Mutations in a minibinder against a bacterial SDR family oxidoreductase

The target is a bacterial oxidoreductase of the short-chain dehydrogenase/reductase (SDR) family. Its site consists largely of loops and combines a hydrophobic patch, exposed backbone and several arginines.

Target sequence: MKVFIIGIAGGVGRRVAEQLAEQGDEPTGLVRRQEQVEAFTSQGIQTVRGDLVAMSVDDLAAAMRGCDAIVFSAGAGGTESDAATSQVDGDGPGKLAAAAKRAGVRRFLLVSVFPEAWRERRMDDSFEHYMVEKKKAETQLVLTDLDWLILRPSALTNEPGTGEVDLGLAKVHTEIPRDDVAATVIALLRAPALSRLILEVTGGTVAISVAIEALSDAAA

Starting binder sequence: SILSDFKWYLSFFDDGDDDDDDEEEREAKHDKALKAVEKSMKKKGKKGESEDEQREEAIKIIKSYYGV

A model of the two together, with the target as the first chain:
């Protein structure tokens, strides 16, 4: 399986790439700097030097041509402007969906967030803007005719993965290791019965393969 | 929990794309920021400060670690 990853250098995206490579699949994606290209090449992972915001839809389509699926796991990050969040988190998924359509790549997984922003207990304005932009991205993707999935993980941690989750249509917001989000992303890409669904995932006690099978059976 | 809220808030800062030369530094910063929040909340909880005051201080701590 050849997978084009936007955000391949990020916390979740890197773990998706590493796990795909370990399984004999073919991860690729965009990195902005030549040093990043070289770092991924040293791991046996081929990447394209590029910038999601600067590249045209045609350039993105060319970069993903021949891939079986797209994973979007990019964000501008909390240290950047609200405008950067709008360009990457908000507008990025719709731009990639347009590129996917041109390239003939139908499988598209967006890593999003739980929509609850604790608005009654605000963090700050930039966090609220981030939540608005993540919702905009979801809306743009669901309006396409692609074979899309939206995965909303709870609070991300750097703890080692357990291989066990609580995955479904609506979950209580707790926390989940990035390793387990990545493993869930890969398992979802391999489950063709799961399409055009918004799923929530948090830490739990169900093996990922069992959760995927249960959801696939319910969809059939 | 209130600590899960700040793990969620930290995810916002940690998910910046393409600055991967610092991945080990990002993870260390995340862990240090979270430890500082835990310590601050235990200290302020013992002083009887409100949940809102504890949350406001935790946000300041996290922003300080990320330079915002």
């Amino acid at each position: 399986m050849k997978v084009f990853i936007i955000g391949i250098a990020g916390g979740v995206g890197r773990r998706v790439a590493e796990q795909l490579a370990e399984q004999g699949d073919e991860p690729t994606g965009l990195v902005r700097r030549q040093e990043q290209v070289e770092a991924f090449t040293s791991q046996g992972i081929q990447t394209v030097r590029g910038d999601l915001v600067a590249m045209s839809v045609d350039d993105l389509a060319a970069a993903m041509r021949g891939c079986d699926a797209i994973v979007f796991s990019a964000g501008a990050g909390g240290t950047e402007s609200d405008a950067a969040t709008s360009q990457v988190d908000g507008d990025g998924p719709g731009k990639l969906a347009a590129a996917a359509k041109r390239a003939g790549v139908r499988r598209f997984l967006l890593v999003s967030v739980f929509p609850e922003a604790w608005r009654e207990r605000r963090m700050d304005d930039s966090f609220e803007h981030y939540m608005v932009e993540k919702k905009k991205a979801e809306t743009q993707l669901v309006l396409t005719d692609l074979d899309w999935l939206i995965l909303r993980p709870s609070a991300l941690t750097n703890e080692p993965g357990t291989g066990e989750v609580d995955l479904g249509l609506a979950k209580v917001h707790t926390e989940i290791p990035r390793d387990d989000v990545a493993a869930t992303v890969i398992a979802l890409l391999r489950a063709p019965a799961l399409s055009r669904l918004i799923l929530e995932v948090t830490g739990g006690t169900v093996a990922i393969s069992v959760a995927i099978e249960a959801l696939s059976d319910a969809a059939a | 929990s209130i600590l899960s809220d700040f793990k969620w808030y930290l995810s916002f800062f940690d998910d910046g794309d393409d600055d991967d030369d610092d991945e080990e530094e990002r993870e260390a910063k995340h862990d240090k920021a979270l430890k500082a929040v835990e310590k601050s909340m235990k200290k302020k909880g013992k002083k009887g400060e409100s949940e809102d005051e504890q949350r406001e201080e935790a946000i300041k701590i996290i922003k300080s670690y990320y330079g915002v």

The 68-residue binder, the first incumbent, meets this site with three helices and an acidic loop. All structures and outcomes are computed predictions, untested by experiment.

Round 1. Phe12Asn/His30Arg brings a decline in predicted affinity and is dropped. In helix 1, binder Phe12 rests against target Gly78, Ser126, Phe127 and Tyr130, while binder His30, in helix 2, only grazes the surface. The variant cannot be placed reliably, so lost hydrophobic packing is only a plausible cause.

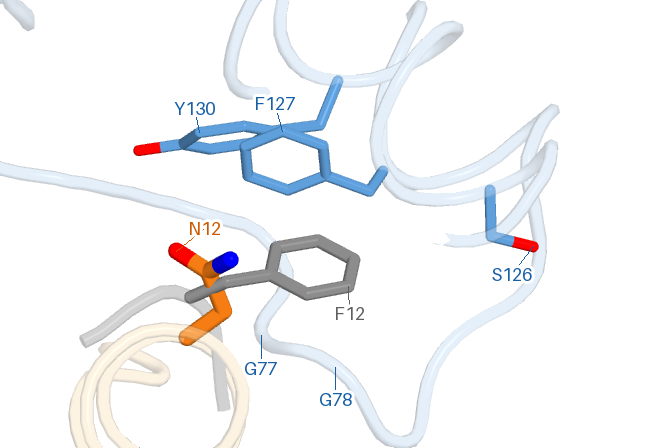
Phe12Asn beside target Gly78, Ser126, Phe127 and Tyr130, with the old side chain gray, the new one orange and target residues blue. In every panel, a dashed line is a polar contact in that particular model; some don't hold up in repeat predictions, and the text doesn't count them.

Round 2. The Lys7Arg/Phe12His variant is predicted to bind worse than the incumbent and is set aside. Binder Lys7 forms a salt bridge with target Glu175, which arginine could in principle keep. Suspicion therefore falls on the more polar ring at position 12, although no dependable model of the complex emerges.

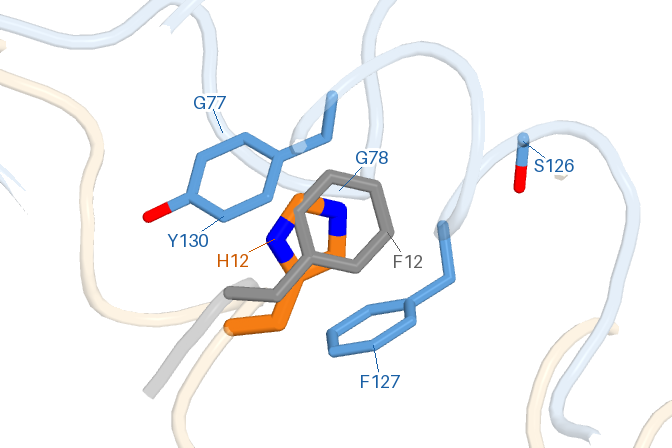
Phe12His beside target Gly78, Ser126, Phe127 and Tyr130.

Round 3. Modelled engagement likely intensifies with Trp8Tyr/Ser11Asn, which becomes the incumbent. Binder Tyr8 retains the tryptophan's packing against target Ala117, Trp118, Phe127, Met131, Ala155 and His173, and adds a hydrogen bond to the backbone of target Phe114. Binder Asn11 keeps the serine's bond to the target Leu156 backbone and now also packs there. Either mutation could account for the gain.

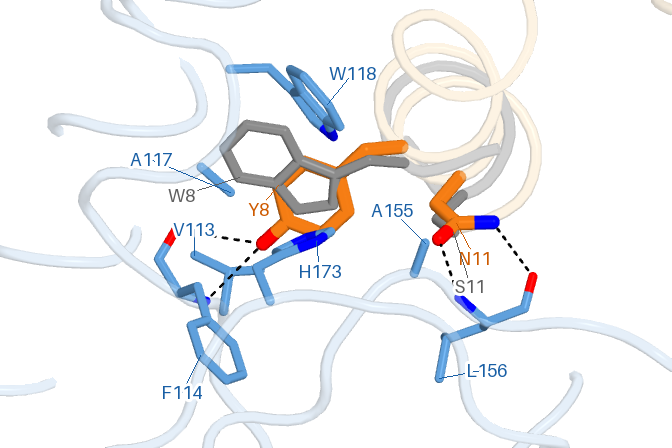
Trp8Tyr/Ser11Asn among target Phe114, Trp118, Leu156 and His173.

Round 4. Should Asp19Glu/Glu51Met be adopted, the target is expected to be held more weakly, so the incumbent stays. Binder loop residue 19 loses its backbone hydrogen bond to target Arg33. In helix 3, the salt bridges from binder Glu51 and Asp52 to target Arg121 disappear, suggesting that a neutral side chain suits this basic spot poorly.

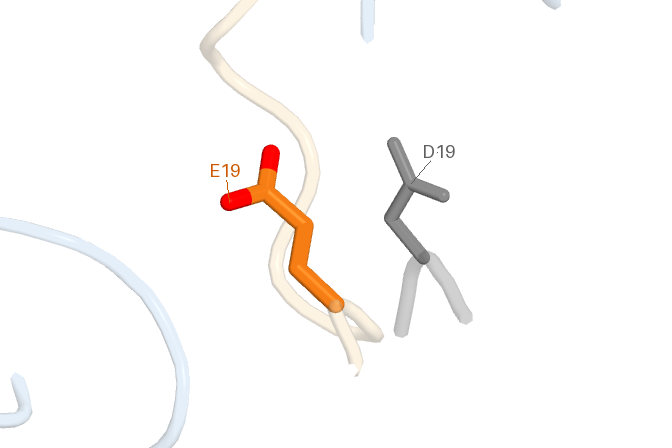
Asp19Glu, with no target residue near enough to be drawn.

Round 5. For Ser4Val/Asp5Glu, the direction of predicted binding is upward, and both mutations are kept. Binder Ser4 only brushes target Trp118, whereas valine packs against it and target Thr174. The longer binder Glu5 reaches target Met123 as well as Trp118. Fuller coverage of these nonpolar surfaces probably helps.

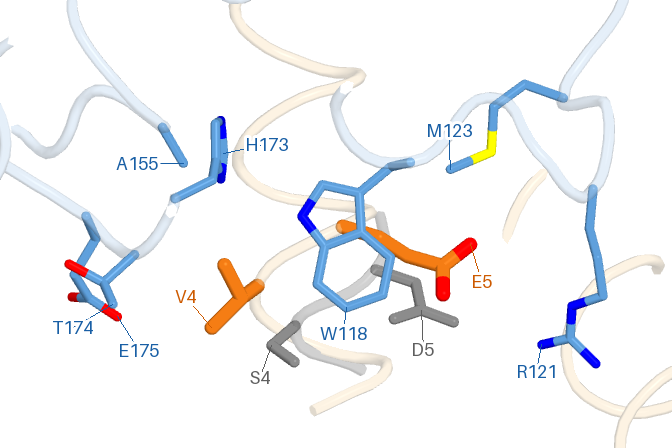
Ser4Val/Asp5Glu near target Trp118, Arg121, Met123 and Thr174.

Round 6. With Asn11Ile/Asp17Asn in place, predicted engagement is far worse than the incumbent's, and the pair is discarded. In the incumbent, binder Asn11 hydrogen-bonds to the backbone of target Ser154 and Leu156, while binder Asp17 makes only glancing contact. Isoleucine's side chain cannot form such bonds, a likely cause, but the variant's placement is too uncertain to confirm it.

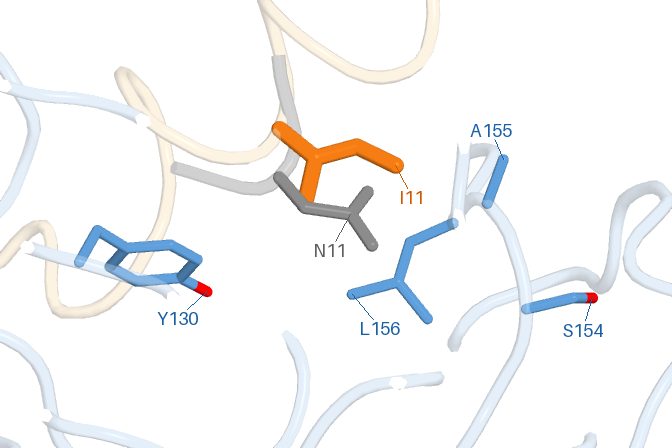
Asn11Ile beside target Tyr130, Ser154, Ala155 and Leu156.

Round 7. Asn11Val/Glu51Trp produces a steep decline in computed affinity and is rejected. Binder Val11 lies against target Ala155 and Leu156 without the asparagine's hydrogen bonds. Binder Trp51 still touches target Arg121, but the salt bridges from binder positions 51 and 52 are gone. Packing apparently cannot replace these polar contacts, even with binder Glu5 now pairing with that arginine.

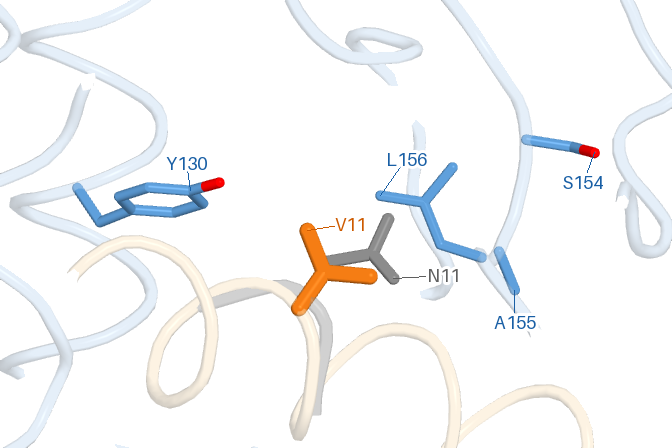
Asn11Val beside target Tyr130, Ser154, Ala155 and Leu156.

Round 8. The Tyr9Phe/Asp18Glu variant is predicted to bind about as well as the incumbent, which stays. Binder Phe9 keeps the ring's packing on target Met123, Asp124 and Phe127 but loses the hydrogen bond to that aspartate. Binder residue 18 gives up salt bridges to target Arg32 and Arg33. These polar contacts therefore seem dispensable.

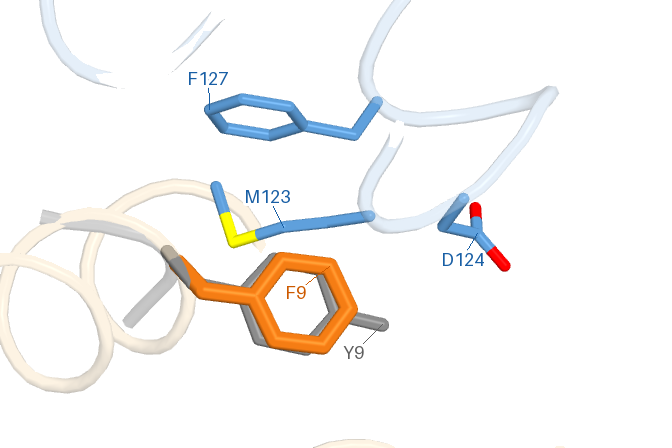
Tyr9Phe beside target Met123, Asp124 and Phe127.

Round 9. Modelled engagement likely strengthens with Glu23Ala/Glu27Asp/His30Glu, and these helix 2 mutations are carried forward. Binder residue 23 surrenders its salt bridges to target Arg14 and Arg15, but binder Asp27 pairs with both, where glutamate paired only with the latter. Binder Glu30 replaces a marginal contact with a hydrogen bond to target Asn158 and a salt bridge to target Arg178. The negative charges appear better placed.

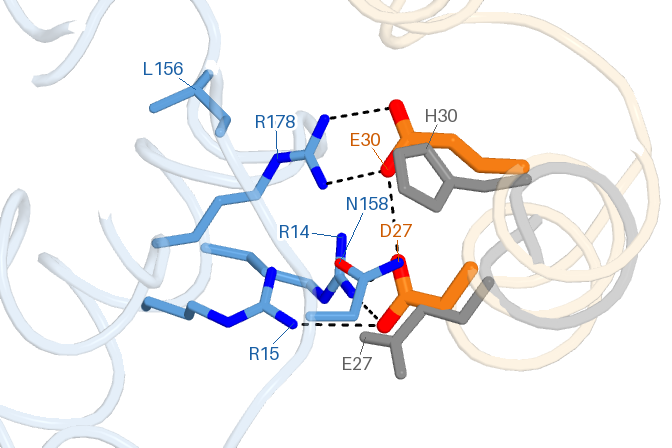
Glu27Asp/His30Glu near target Arg14, Arg15, Asn158 and Arg178.

Round 10. Should Asn11Ser/Phe13Tyr be adopted, a weaker hold on the target is predicted, so neither is kept. Binder residue 13 contacts target Gly78 with either ring. Binder Ser11, however, loses the hydrogen bond and packing to target Leu156, suggesting that serine is too short in this setting.

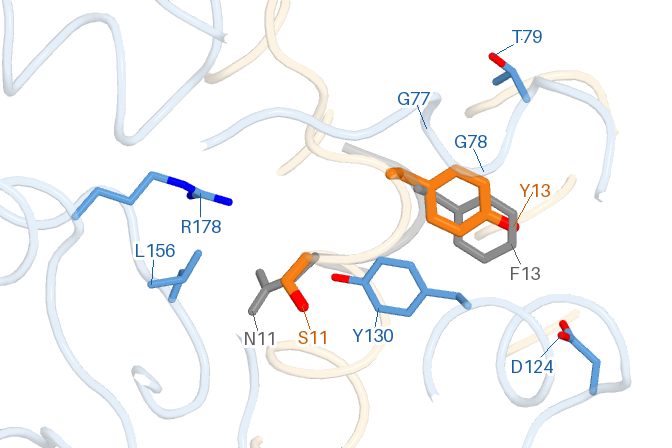
Asn11Ser/Phe13Tyr near target Gly78, Thr79, Tyr130 and Leu156.

Round 11. For Asp19Glu/Asp27Glu/Ile59Lys, predicted binding moves downward, and the incumbent stands. Binder Glu27 keeps the salt bridge to target Arg15 but loses that to Arg14, along with a backbone hydrogen bond to target Asn158. Binder residue 19 keeps its contact, and binder Lys59 adds a bond to the target Met123 backbone, though helix 3 loses polar contacts with target Arg121. The cost may lie in either helix.

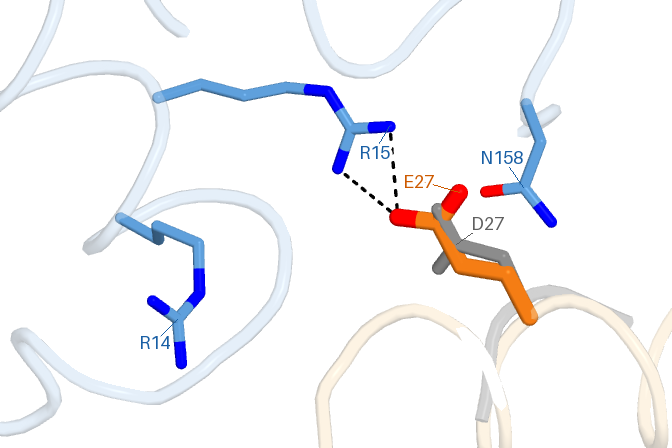
Asp27Glu beside target Arg14, Arg15 and Asn158.

Round 12. With Glu5Phe/Phe6Thr/Val68His in place, the target is engaged far worse in the prediction, and the set is dropped. Binder Thr6 loses the phenylalanine's packing on target Met123, while binder Phe5 touches the same residues as the glutamate. Binder His68 gains a bond to the target Gly78 backbone, but binder Tyr8 no longer packs against target Met131. Poorer hydrophobic packing along helix 1 may be responsible.

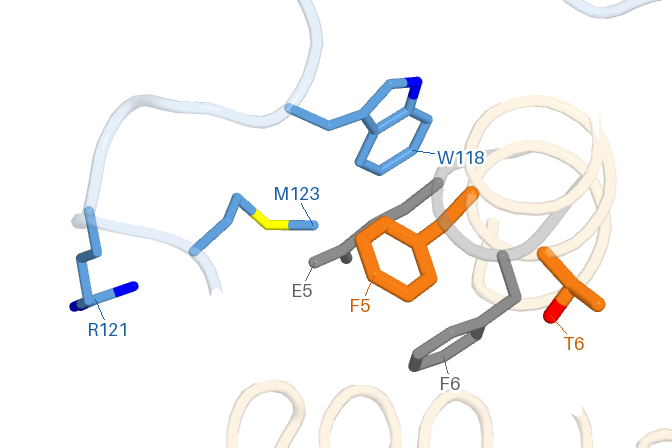
Glu5Phe/Phe6Thr beside target Trp118, Arg121 and Met123.

Round 13. Glu5Ile/Phe12Val lowers predicted affinity relative to the incumbent and is not retained. Binder Val12 still reaches target Phe127 and Tyr130 but loses target Ser126 and Gly78, including the backbone-to-backbone hydrogen bond with the glycine. Binder Ile5 adds packing on target Arg121. Valine may be too small, though removing the acid at position 5 could also matter.

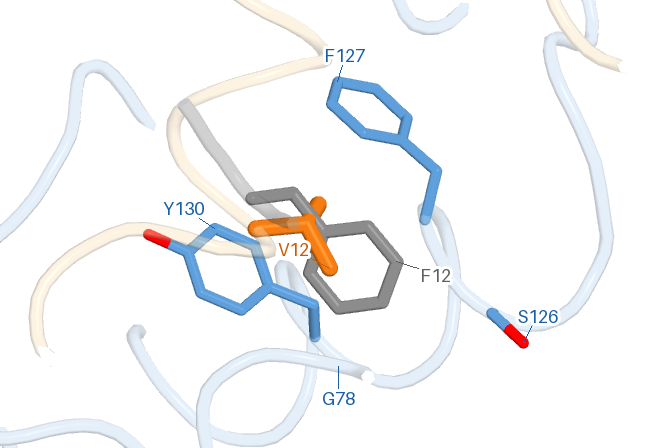
Phe12Val beside target Gly78, Ser126, Phe127 and Tyr130.

Round 14. The Phe12Met/Asp18Trp variant is expected to bind about the same, leaving the incumbent in place. Binder Met12 also loses target Gly78 but keeps target Ser126, Phe127 and Tyr130, suggesting that nonpolar bulk matters more than the backbone bond. Binder residue 18 again sheds its salt bridges without evident cost.

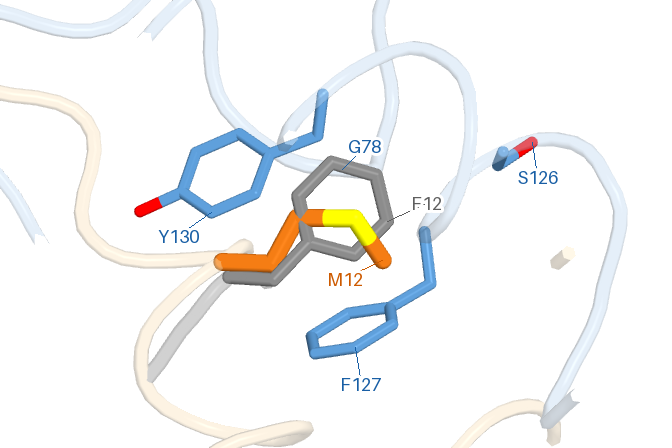
Phe12Met beside target Gly78, Ser126, Phe127 and Tyr130.

Round 15. For Asp14Ala/Asp19Ser/Lys44Met, predicted binding moves upward, and the set is adopted. Binder Asp15 takes over from binder Asp14 in pairing with target Arg178. Binder Ser19 keeps the backbone hydrogen bond to target Arg33, and binder Asp18 gains one. Binder residue 44 has no stable target contact before or after. These contacts do not clearly explain the gain.

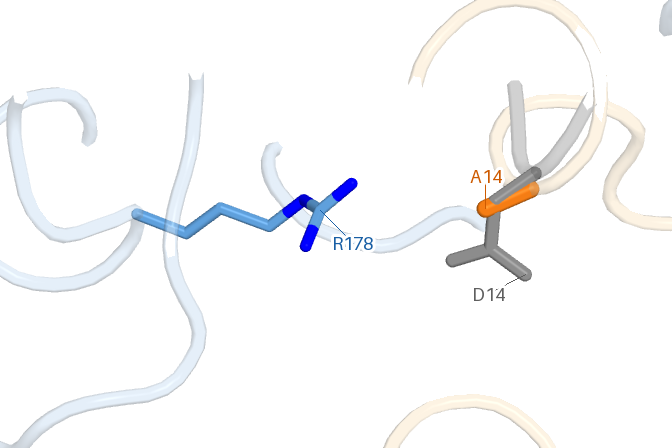
Asp14Ala beside target Arg178.

The best design combines the mutations of rounds 3, 5, 9 and 15. It is predicted to bind far better than the start, with a confidently modelled interface.

Final binder sequence: SILVEFKYYLNFFADGDDSDDDAEERDAKEDKALKAVEKSMKKMGKKGESEDEQREEAIKIIKSYYGV

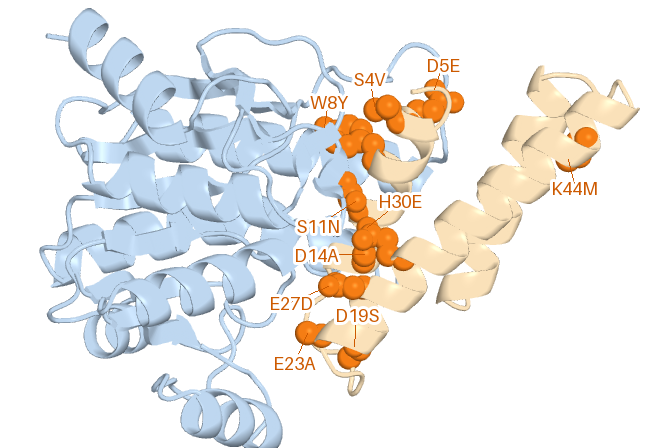
The final complex, with the target pale blue, the binder pale orange and side chains that differ from the start as orange spheres.

Because no mutation is tested alone, preferences at single positions are inferences. The predictions favor a helix 1 that covers the target's hydrophobic patch around Trp118, Met123, Phe127 and Tyr130, using valine at binder position 4, aromatic rings at 6 and 9, and a large nonpolar residue such as phenylalanine or methionine at 12. They also favor binder Tyr8 and Asn11, which combine packing with hydrogen bonds to the target backbone.

Around this core, the predictions favor well-placed acids: binder Asp27 for target Arg14 and Arg15, binder Glu30 for target Arg178, and binder Glu5 and Glu51 for target Arg121. Acids at binder positions 14, 18, 19 and 23 appear optional. The predictions argue against small or polar residues at binder position 12, branched hydrophobic residues or serine at 11, loss of the ring at 6, glutamate at 19 or 27, and hydrophobic replacements at 5 or 51.